Student: The target is a bacterial phosphoglycolate phosphatase.

Target sequence: MDGEPQSSMYSAVLWDNDGVLVDTEKYYFLATRMILSEVQVELTEALFCELFLVQSKGAWHLAAEKGVSQEGLELLRSRRNELYLRMLCGEEIAVAGVEDTLQRLAGKFRMAIVTSSHRDHFDAIHRRTGFLKYFDLVLTREDYRHSKPDPEPYLRATELLKVDPQFALAIEDSKRGLTAAKRAGLACWAIPNRLSSIGDFAEADRVLTDVREVAALLLPGSHPPMRHEALAKE

Starting binder: MEKVLGRMYLKSGDPVTLLQDEEGKYKIVVRPYVDLKKLSEEEIEKKADDAIKKAAKFLGVDPKEFKKIVEVEFVKKN

Backbone model:
């Protein structure tokens, strides 16, 4: 009868990477905007959010409409990827509070990363974060066929962890990720950031403002960070 | 053909892949970031033990029993 506020509601926490663990979406947007400007395509933040963070459609069809050939599209894409990785070089991209949160959750939940990033980008990003040791499983783009908002990435992760989706919690920053998790039957807590906040998060089980709230809500006796400092970190 | 059951990481940050062949035999592939030639025998043993524990936890099996049936392979990082 007396339910303890604890991990018994969830046995697994499945984490999105970009925008949740690492602040990489800003650089992906900037790199994509710079490359598209070379072919007279203007990429606004609103358009980026819609095409990449809601629809998972990408923007290369816009370059094709300007007459760029298939070979030209592949070259632009390759150059965007190189520029993106250069922008990440030397930057502190770990989201504030993530490591403390992972450390507090370690050993209490099965934990996985479910990312849309390809393995080479993912490994390059995390070479310096030290976050990967906290996770039991990592799925990158190569580990599934259909991207978010398709539920497959989350269904695959729960299958490999041997956890019933109804006892798994996803942590997401984007509408497409939220949709994927809910379609897979998971609970999902959203932590939108400036770029992703344009999306609709009505189906989220919770909307948080700071990753530290995850540990505070999952563990007994914990309190969220001081509110003034959390609000100022935007 | 070997099926990937999971990808995980040691405390050191080294990637680990857990595999199972068609006969159900398990294999762990460890890809240390540090050149294998620079690792002492003790360091290699510790990484292997850590990989076995990580994979056993992932599978939900006793690590001492799992150690008896799993093959551990070290591969240099590309």
């Amino acid at each position: 009868m007396d339910g303890e506020p604890q991990s018994s509601m969830y046995s697994a926490v499945l984490w999105d990477n970009d925008g949740v663990l690492v602040d990489t979406e800003k650089y992906y947007f900037l790199a994509t905007r710079m490359i598209l400007s070379e072919v007279q395509v203007e990429l606004t933040e609103a358009l980026f959010c819609e095409l990449f963070l809601v629809q998972s459609k990408g923007a290369w069809h816009l370059a094709a409409e300007k007459g760029v050939s298939q070979e030209g599209l592949e070259l632009l894409r390759s150059r965007r990827n190189e520029l993106y990785l250069r922008m990440l070089c030397g930057e502190e991209i770990a989201v504030a509070g993530v490591e403390d949160t992972l450390q507090r959750l370690a050993g209490k939940f099965r934990m996985a990363i479910v990312t849309s990033s390809h393995r080479d980008h993912f490994d390059a990003i995390h070479r310096r974060t030290g976050f990967l040791k906290y996770f039991d499983l990592v799925l990158t783009r190569e580990d599934y066929r259909h991207s978010k908002p398709d539920p497959e990435p989350y269904l695959r992760a729960t299958e490999l962890l041997k956890v019933d989706p109804q006892f798994a919690l996803a942590i997401e920053d984007s509408k497409r990720g939220l949709t994927a998790a809910k379609r897979a039957g998971l609970a999902c807590w959203a932590i939108p950031n400036r770029l992703s906040s344009i999306g609709d998060f009505a189906e989220a089980d919770r909307v948080l403002t700071d990753v530290r709230e995850v540990a505070a809500l999952l563990l007994p006796g914990s309190h969220p960070p001081m509110r003034h400092e959390a609000l100022a970190k935007e | 053909m070997e099926k990937v059951l999971g990808r995980m990481y040691l405390k050191s940050g080294d990637p680990v892949t857990l595999l199972q062949d068609e006969e159900g035999k398990y294999k762990i592939v460890v890809r240390p970031y540090v050149d294998l030639k620079k690792l002492s025998e003790e360091e290699i043993e510790k990484k292997a033990d850590d990989a076995i524990k990580k994979a056993a936890k992932f599978l939900g099996v006793d690590p001492k029993e799992f150690k008896k049936i799993v093959e551990v392979e070290f591969v240099k990082k590309n």

Tutor: Every structure and binding outcome here is computed, and none has experimental support.

Student: Is predicted binding tighter or looser after Y9F and K54R in the binder?

Tutor: Looser, with no reliable bound structure. In the starting design, Tyr9 rests against target Phe122, Leu132 and Val138 and hydrogen-bonds to Asp123, while Lys54 bonds to the target backbone at Lys133 and Phe135. Phenylalanine lacks the hydroxyl, and arginine has a bulkier tip. Either could be responsible.

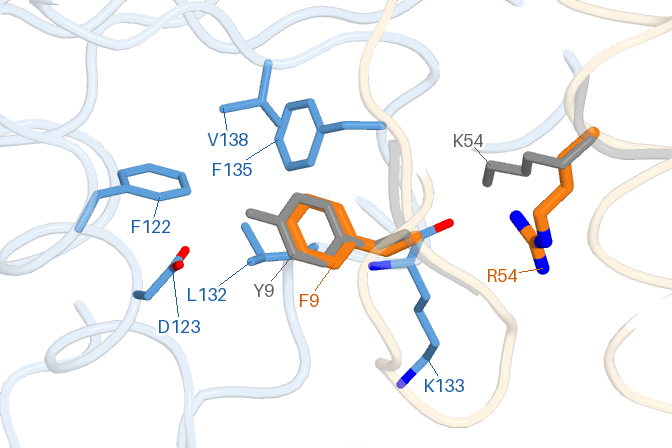
Y9F and K54R overlaid on the earlier pose near target Phe122, Asp123 and Lys133, with old side chains gray, new ones orange and target residues blue. Throughout, dashed lines are the polar contacts of just the one model drawn; the text follows the consensus of the predictions, so the two can differ.

Student: Would R7Y with K11E be a gain or a loss?

Tutor: A predicted loss, and the pose is uncertain. Binder Arg7 pairs backbones with target Val138, lies against the like-charged Arg119 and forms a salt bridge with Asp143. Tyrosine cannot keep that bridge, which may matter more than changing binder Lys11, which only grazes target Lys133.

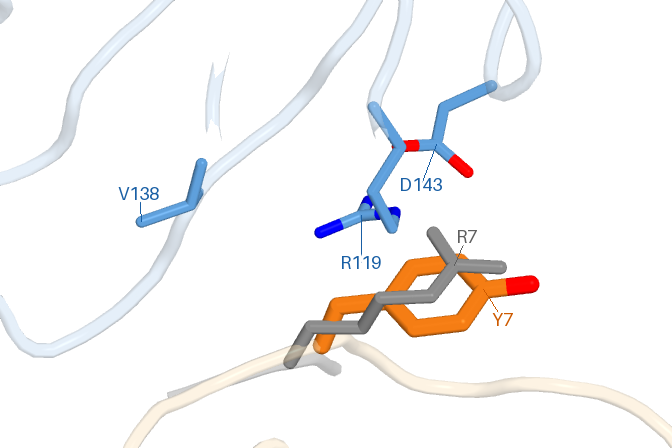
R7Y beside target Arg119, Val138 and Asp143.

Student: Any binding benefit from L10P?

Tutor: None, it's a predicted liability, without a dependable pose. Binder Leu10 hardly meets target Lys133, but it sits in the first strand. Proline lacks a backbone NH and may distort that strand right beside Tyr9.

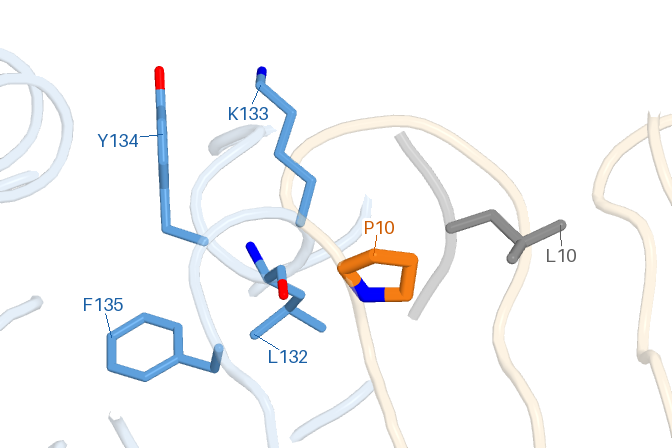
L10P overlaid on the earlier pose near target Leu132 and Lys133.

Student: Do K57A and L59F compromise binding relative to the incumbent, our best design so far?

Tutor: Yes, the prediction is worse, and the binder's placement is unclear. In its first helix, Lys57 brushes target Arg110 and Asp136, and Leu59 makes no lasting contact. Lost charge or disturbed helix packing could explain it.

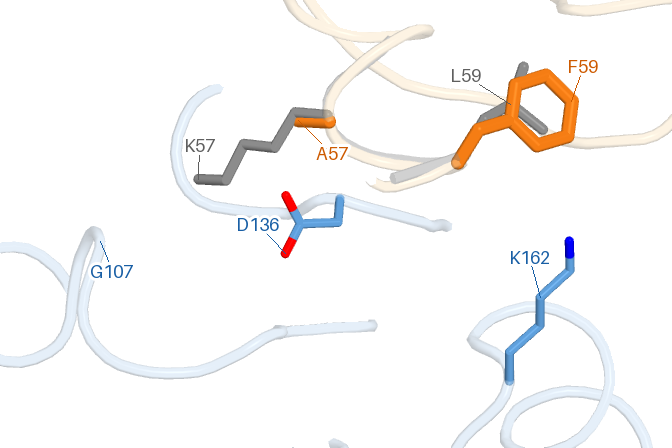
K57A and L59F overlaid on the earlier pose near target Asp136 and Lys162.

Student: True or false: L5V with F58W would boost predicted affinity.

Tutor: False; it drops, and no trustworthy pose emerges. Binder Phe58 nestles against target Asp136 and Leu137, its backbone bonding to Arg110. Tryptophan may be too large there, though binder Leu5, which skims target Leu160, changes too.

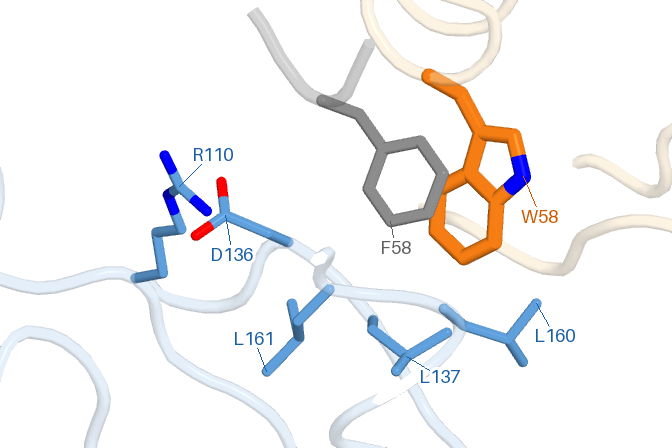
F58W beside target Arg110, Asp136 and Leu137.

Student: Tighter or looser after G6I?

Tutor: Looser in the model, with the docking unresolved. Binder Gly6 lies just within reach of target Leu137. A branched side chain might crowd the neighboring backbone pairing.

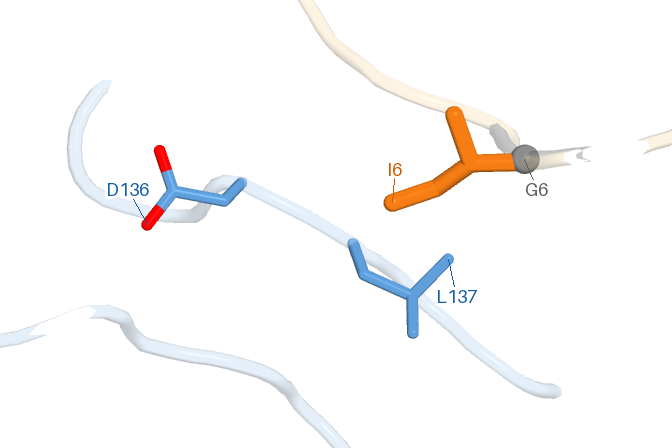
G6I overlaid on the earlier pose near target Asp136 and Leu137.

Student: Are M8V, Y9F and K57M together a gain or a loss?

Tutor: A computed loss, with no convincing pose. Binder Met8 and Lys57 only skim target Asp136, whereas Y9F again removes the hydroxyl that bonds to target Asp123. That makes it a suspect, though no mutant isolates it.

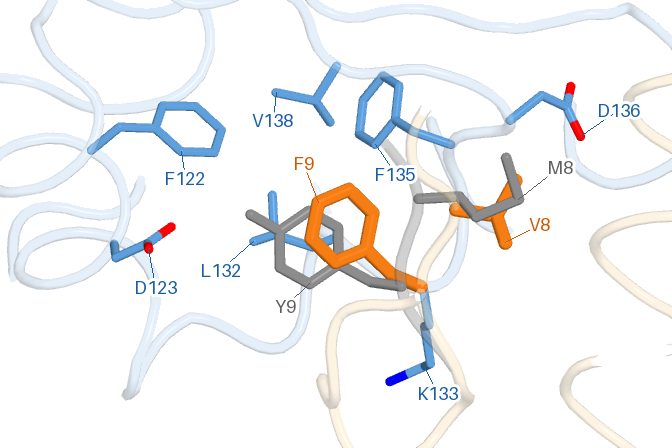
Y9F and M8V overlaid on the earlier pose near target Phe122, Asp123 and Asp136.

Student: Any benefit from K46E?

Tutor: Yes, a large predicted benefit, and this mutant becomes the incumbent. Neither lysine nor glutamate at this position in the binder's first helix holds a target contact, so contacts don't explain it. The charge reversal might stabilize the helix or suit the target's nearby basic residues.

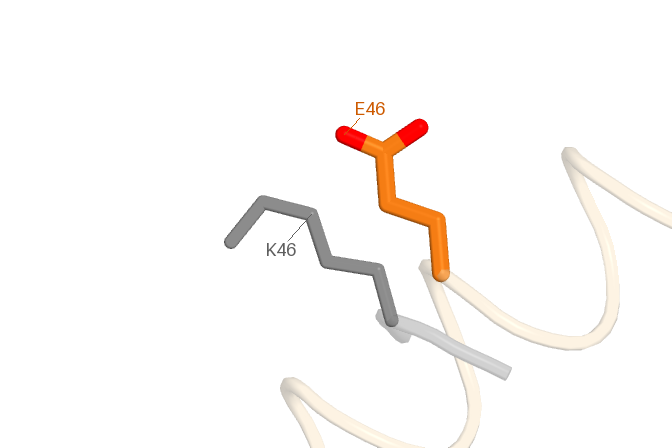
K46E, with no target residue close enough to draw.

Student: Do V16I and K37E compromise binding?

Tutor: No, they're a predicted improvement, and both carry forward. Binder position 16, in the second strand, and 37, in a loop, make no persistent target contact before or after. Binder Arg7 gains a hydrogen bond to target Thr140, so the effect may be indirect.

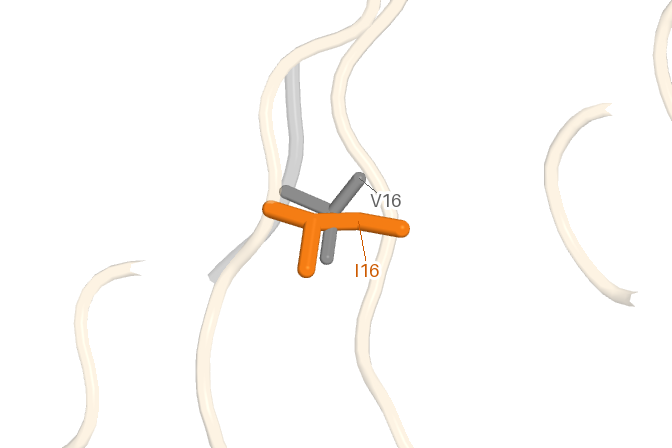
V16I, with no target residue close enough to draw.

Student: True or false: Y33K with K57E would raise affinity.

Tutor: False; predicted affinity falls sharply. In the incumbent, binder loop residue Tyr33 leans on target Arg127, and Lys57 forms a salt bridge with target Asp136. Both contacts vanish, as does the Thr140 bond. Glutamate merely grazes target Arg110 and is probably repelled by Asp136.

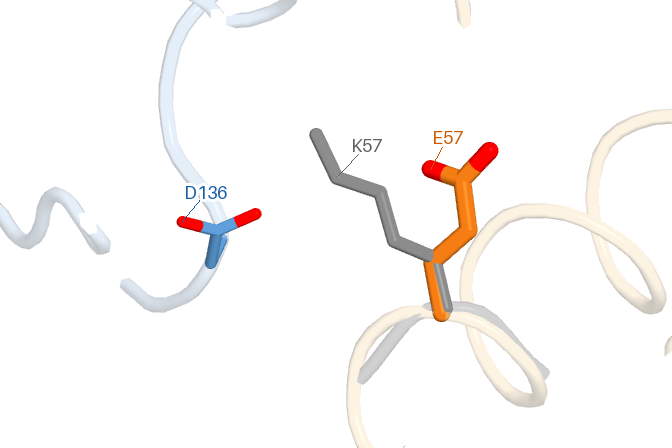
K57E beside target Asp136.

Student: Tighter or looser after G6Y, R7D and K57Y?

Tutor: Much looser by prediction, with no credible pose. The mutations add bulk at binder position 6 and remove the positive charges that pair with target Asp143 and Asp136. Binder Asp7 would also face the like-charged Asp143. Their separate shares are unknown.

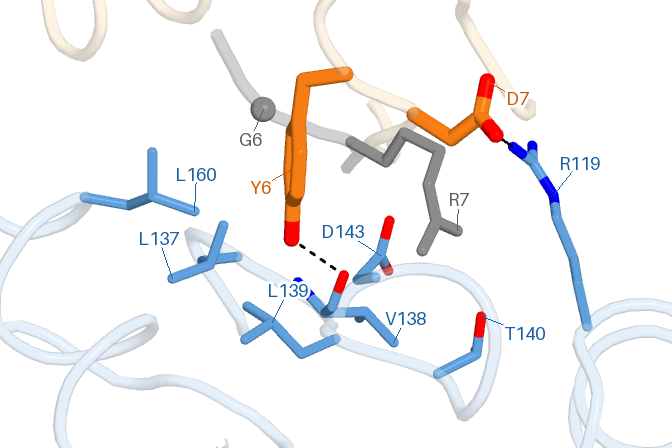
R7D and G6Y near target Leu137, Val138 and Asp143.

Student: Would Y33R with K77R be a gain or a loss?

Tutor: Neither; the prediction is about level, so the incumbent stays. Binder Arg33 only brushes target Asp123 and Arg127, where tyrosine rested firmly on Arg127. Position 77 loses its faint touch on Asp123, and Arg7 its Thr140 bond. The ring at 33 seems replaceable, at least in this combination.

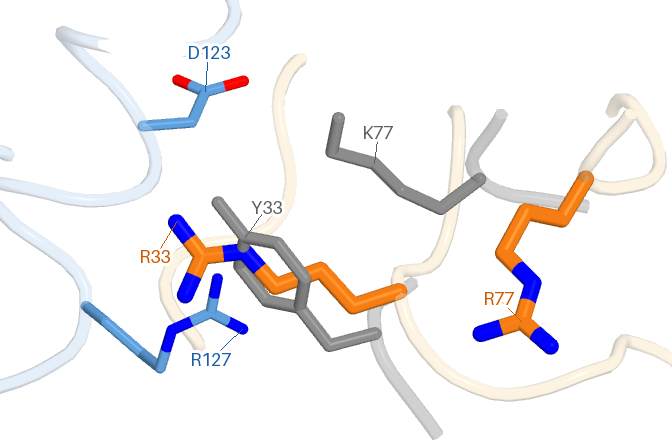
Y33R and K77R near target Asp123 and Arg127.

Student: Any benefit from F58Y?

Tutor: None, it's a modelled liability. Binder Tyr58 keeps phenylalanine's contacts and adds a hydrogen bond to the backbone of target Leu160, while Arg7 loses its Thr140 bond. Perhaps accommodating the hydroxyl shifts the binder. An extra hydrogen bond need not help.

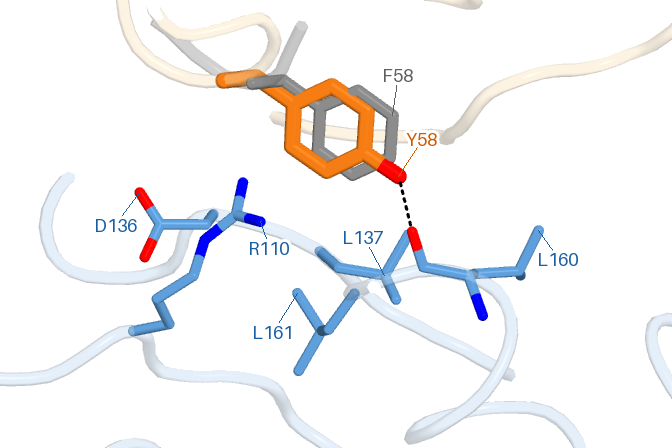
F58Y beside target Asp136, Leu137 and Leu160.

Student: Does F58P compromise binding?

Tutor: Yes, severely in the prediction, and the pose becomes unreliable. Proline removes the ring that covers target Leu137 and probably bends the binder helix where its backbone bonds to target Arg110.

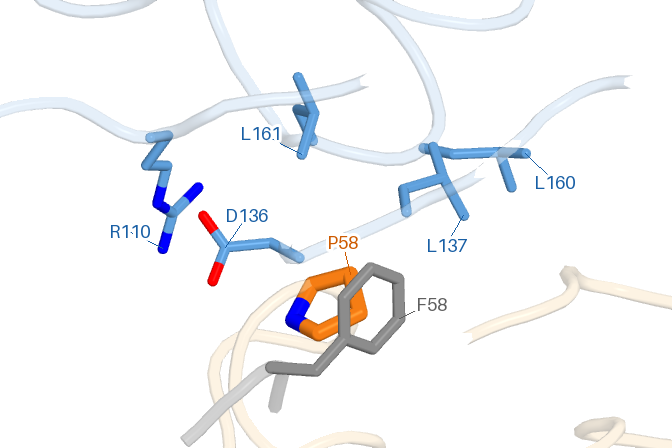
F58P beside target Arg110, Asp136 and Leu137.

Student: True or false: R7M with K11E would boost affinity.

Tutor: False; expected affinity plunges, with no well-defined pose. Methionine retains length but cannot replace arginine's polar links to target Asp143 and Thr140. K11E, near target Lys133, could contribute too.

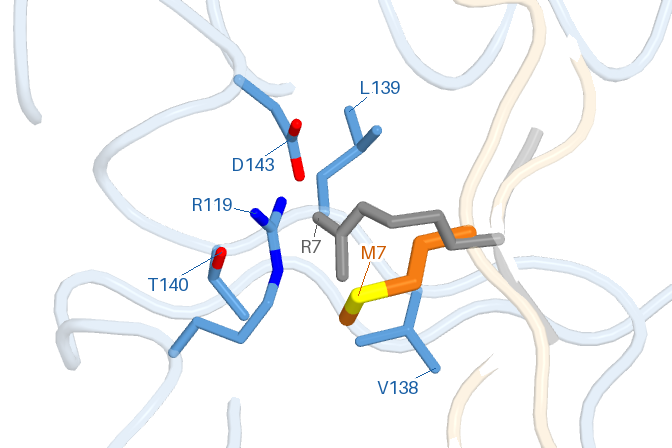
R7M near target Arg119, Thr140 and Asp143.

Student: Tighter or looser after R7Y alone?

Tutor: Far looser, as modelled. Binder Tyr7 keeps the backbone pairing with target Val138, lies against Leu139 and Asp143, and hydrogen-bonds to Asp143. Binder Tyr33 also gains a bond to target Asp123. But the salt bridges from binder positions 7 and 57 both disappear, suggesting that these neutral contacts are poor substitutes.

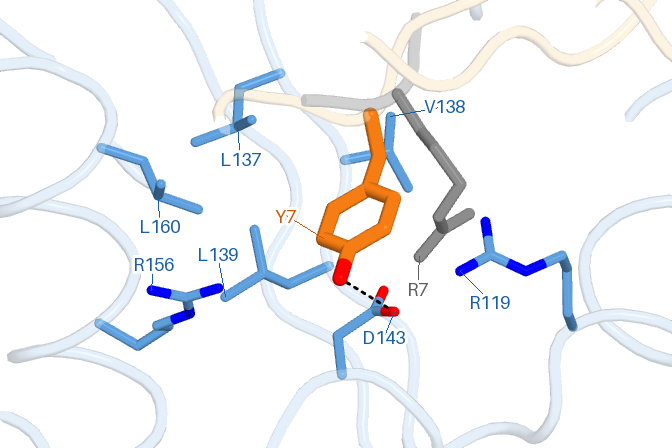
R7Y beside target Val138, Leu139 and Asp143.

Student: Are K11P, K53E and K76Q a gain or a loss?

Tutor: A predicted gain, and all three are kept. Binder Pro11, in a loop, grazes target Lys133 just as lysine did, and positions 53 and 76 make no sustained contact. Arg7 even loses its Thr140 bond, so contacts offer no explanation. Reduced positive charge or a stiffer loop might help.

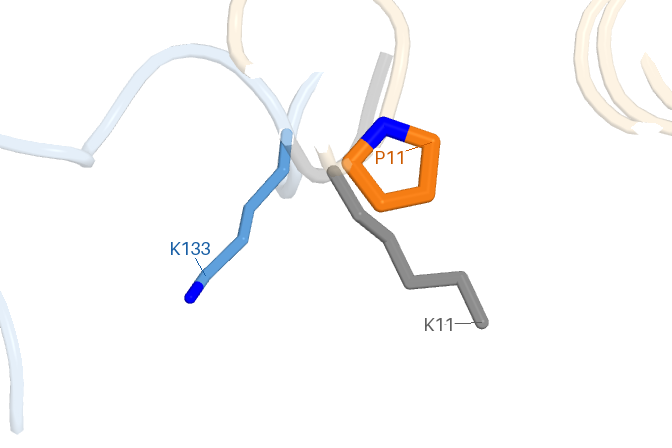
K11P beside target Lys133.

Student: Which design is best overall?

Tutor: That last mutant, which carries K11P, V16I, K37E, K46E, K53E and K76Q. It is predicted to bind far better than the start, with a confidently modelled interface.

Final binder: MEKVLGRMYLPSGDPITLLQDEEGKYKIVVRPYVDLEKLSEEEIEEKADDAIEKAAKFLGVDPKEFKKIVEVEFVQKN

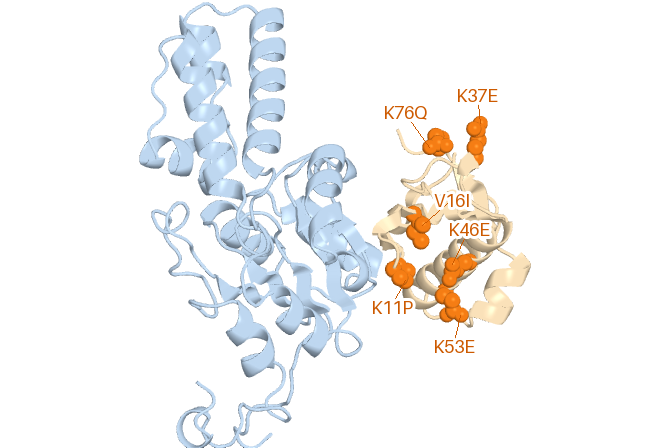
The final complex, with the target pale blue, the binder pale orange and side chains that differ from the start as orange spheres.

Student: What does this target want from a binder?

Tutor: The predictions favor a strand that pairs with target Val138, with arginine at binder position 7 against target Arg119, although its salt bridge to Asp143 is absent from the final model. They favor tyrosine at 9, with its ring on target Phe122, Leu132 and Val138 and its hydroxyl at Asp123.

In the binder helix, they favor Lys54 reaching the target backbone, Phe58 on target Leu137, and lysine at 57, though every change at 54 or 57 comes with other mutations. At the edge, binder Tyr33 rests on target Arg127 and Lys77 pairs with target Asp123, but both appear more flexible in what they accept.

The predictions disfavor bulk at binder position 6, proline at 10 or 58, a larger ring at 58, and neutral or acidic replacements for Arg7. Every improvement leaves the main contact residues intact and replaces at least one lysine outside the core interface with glutamate.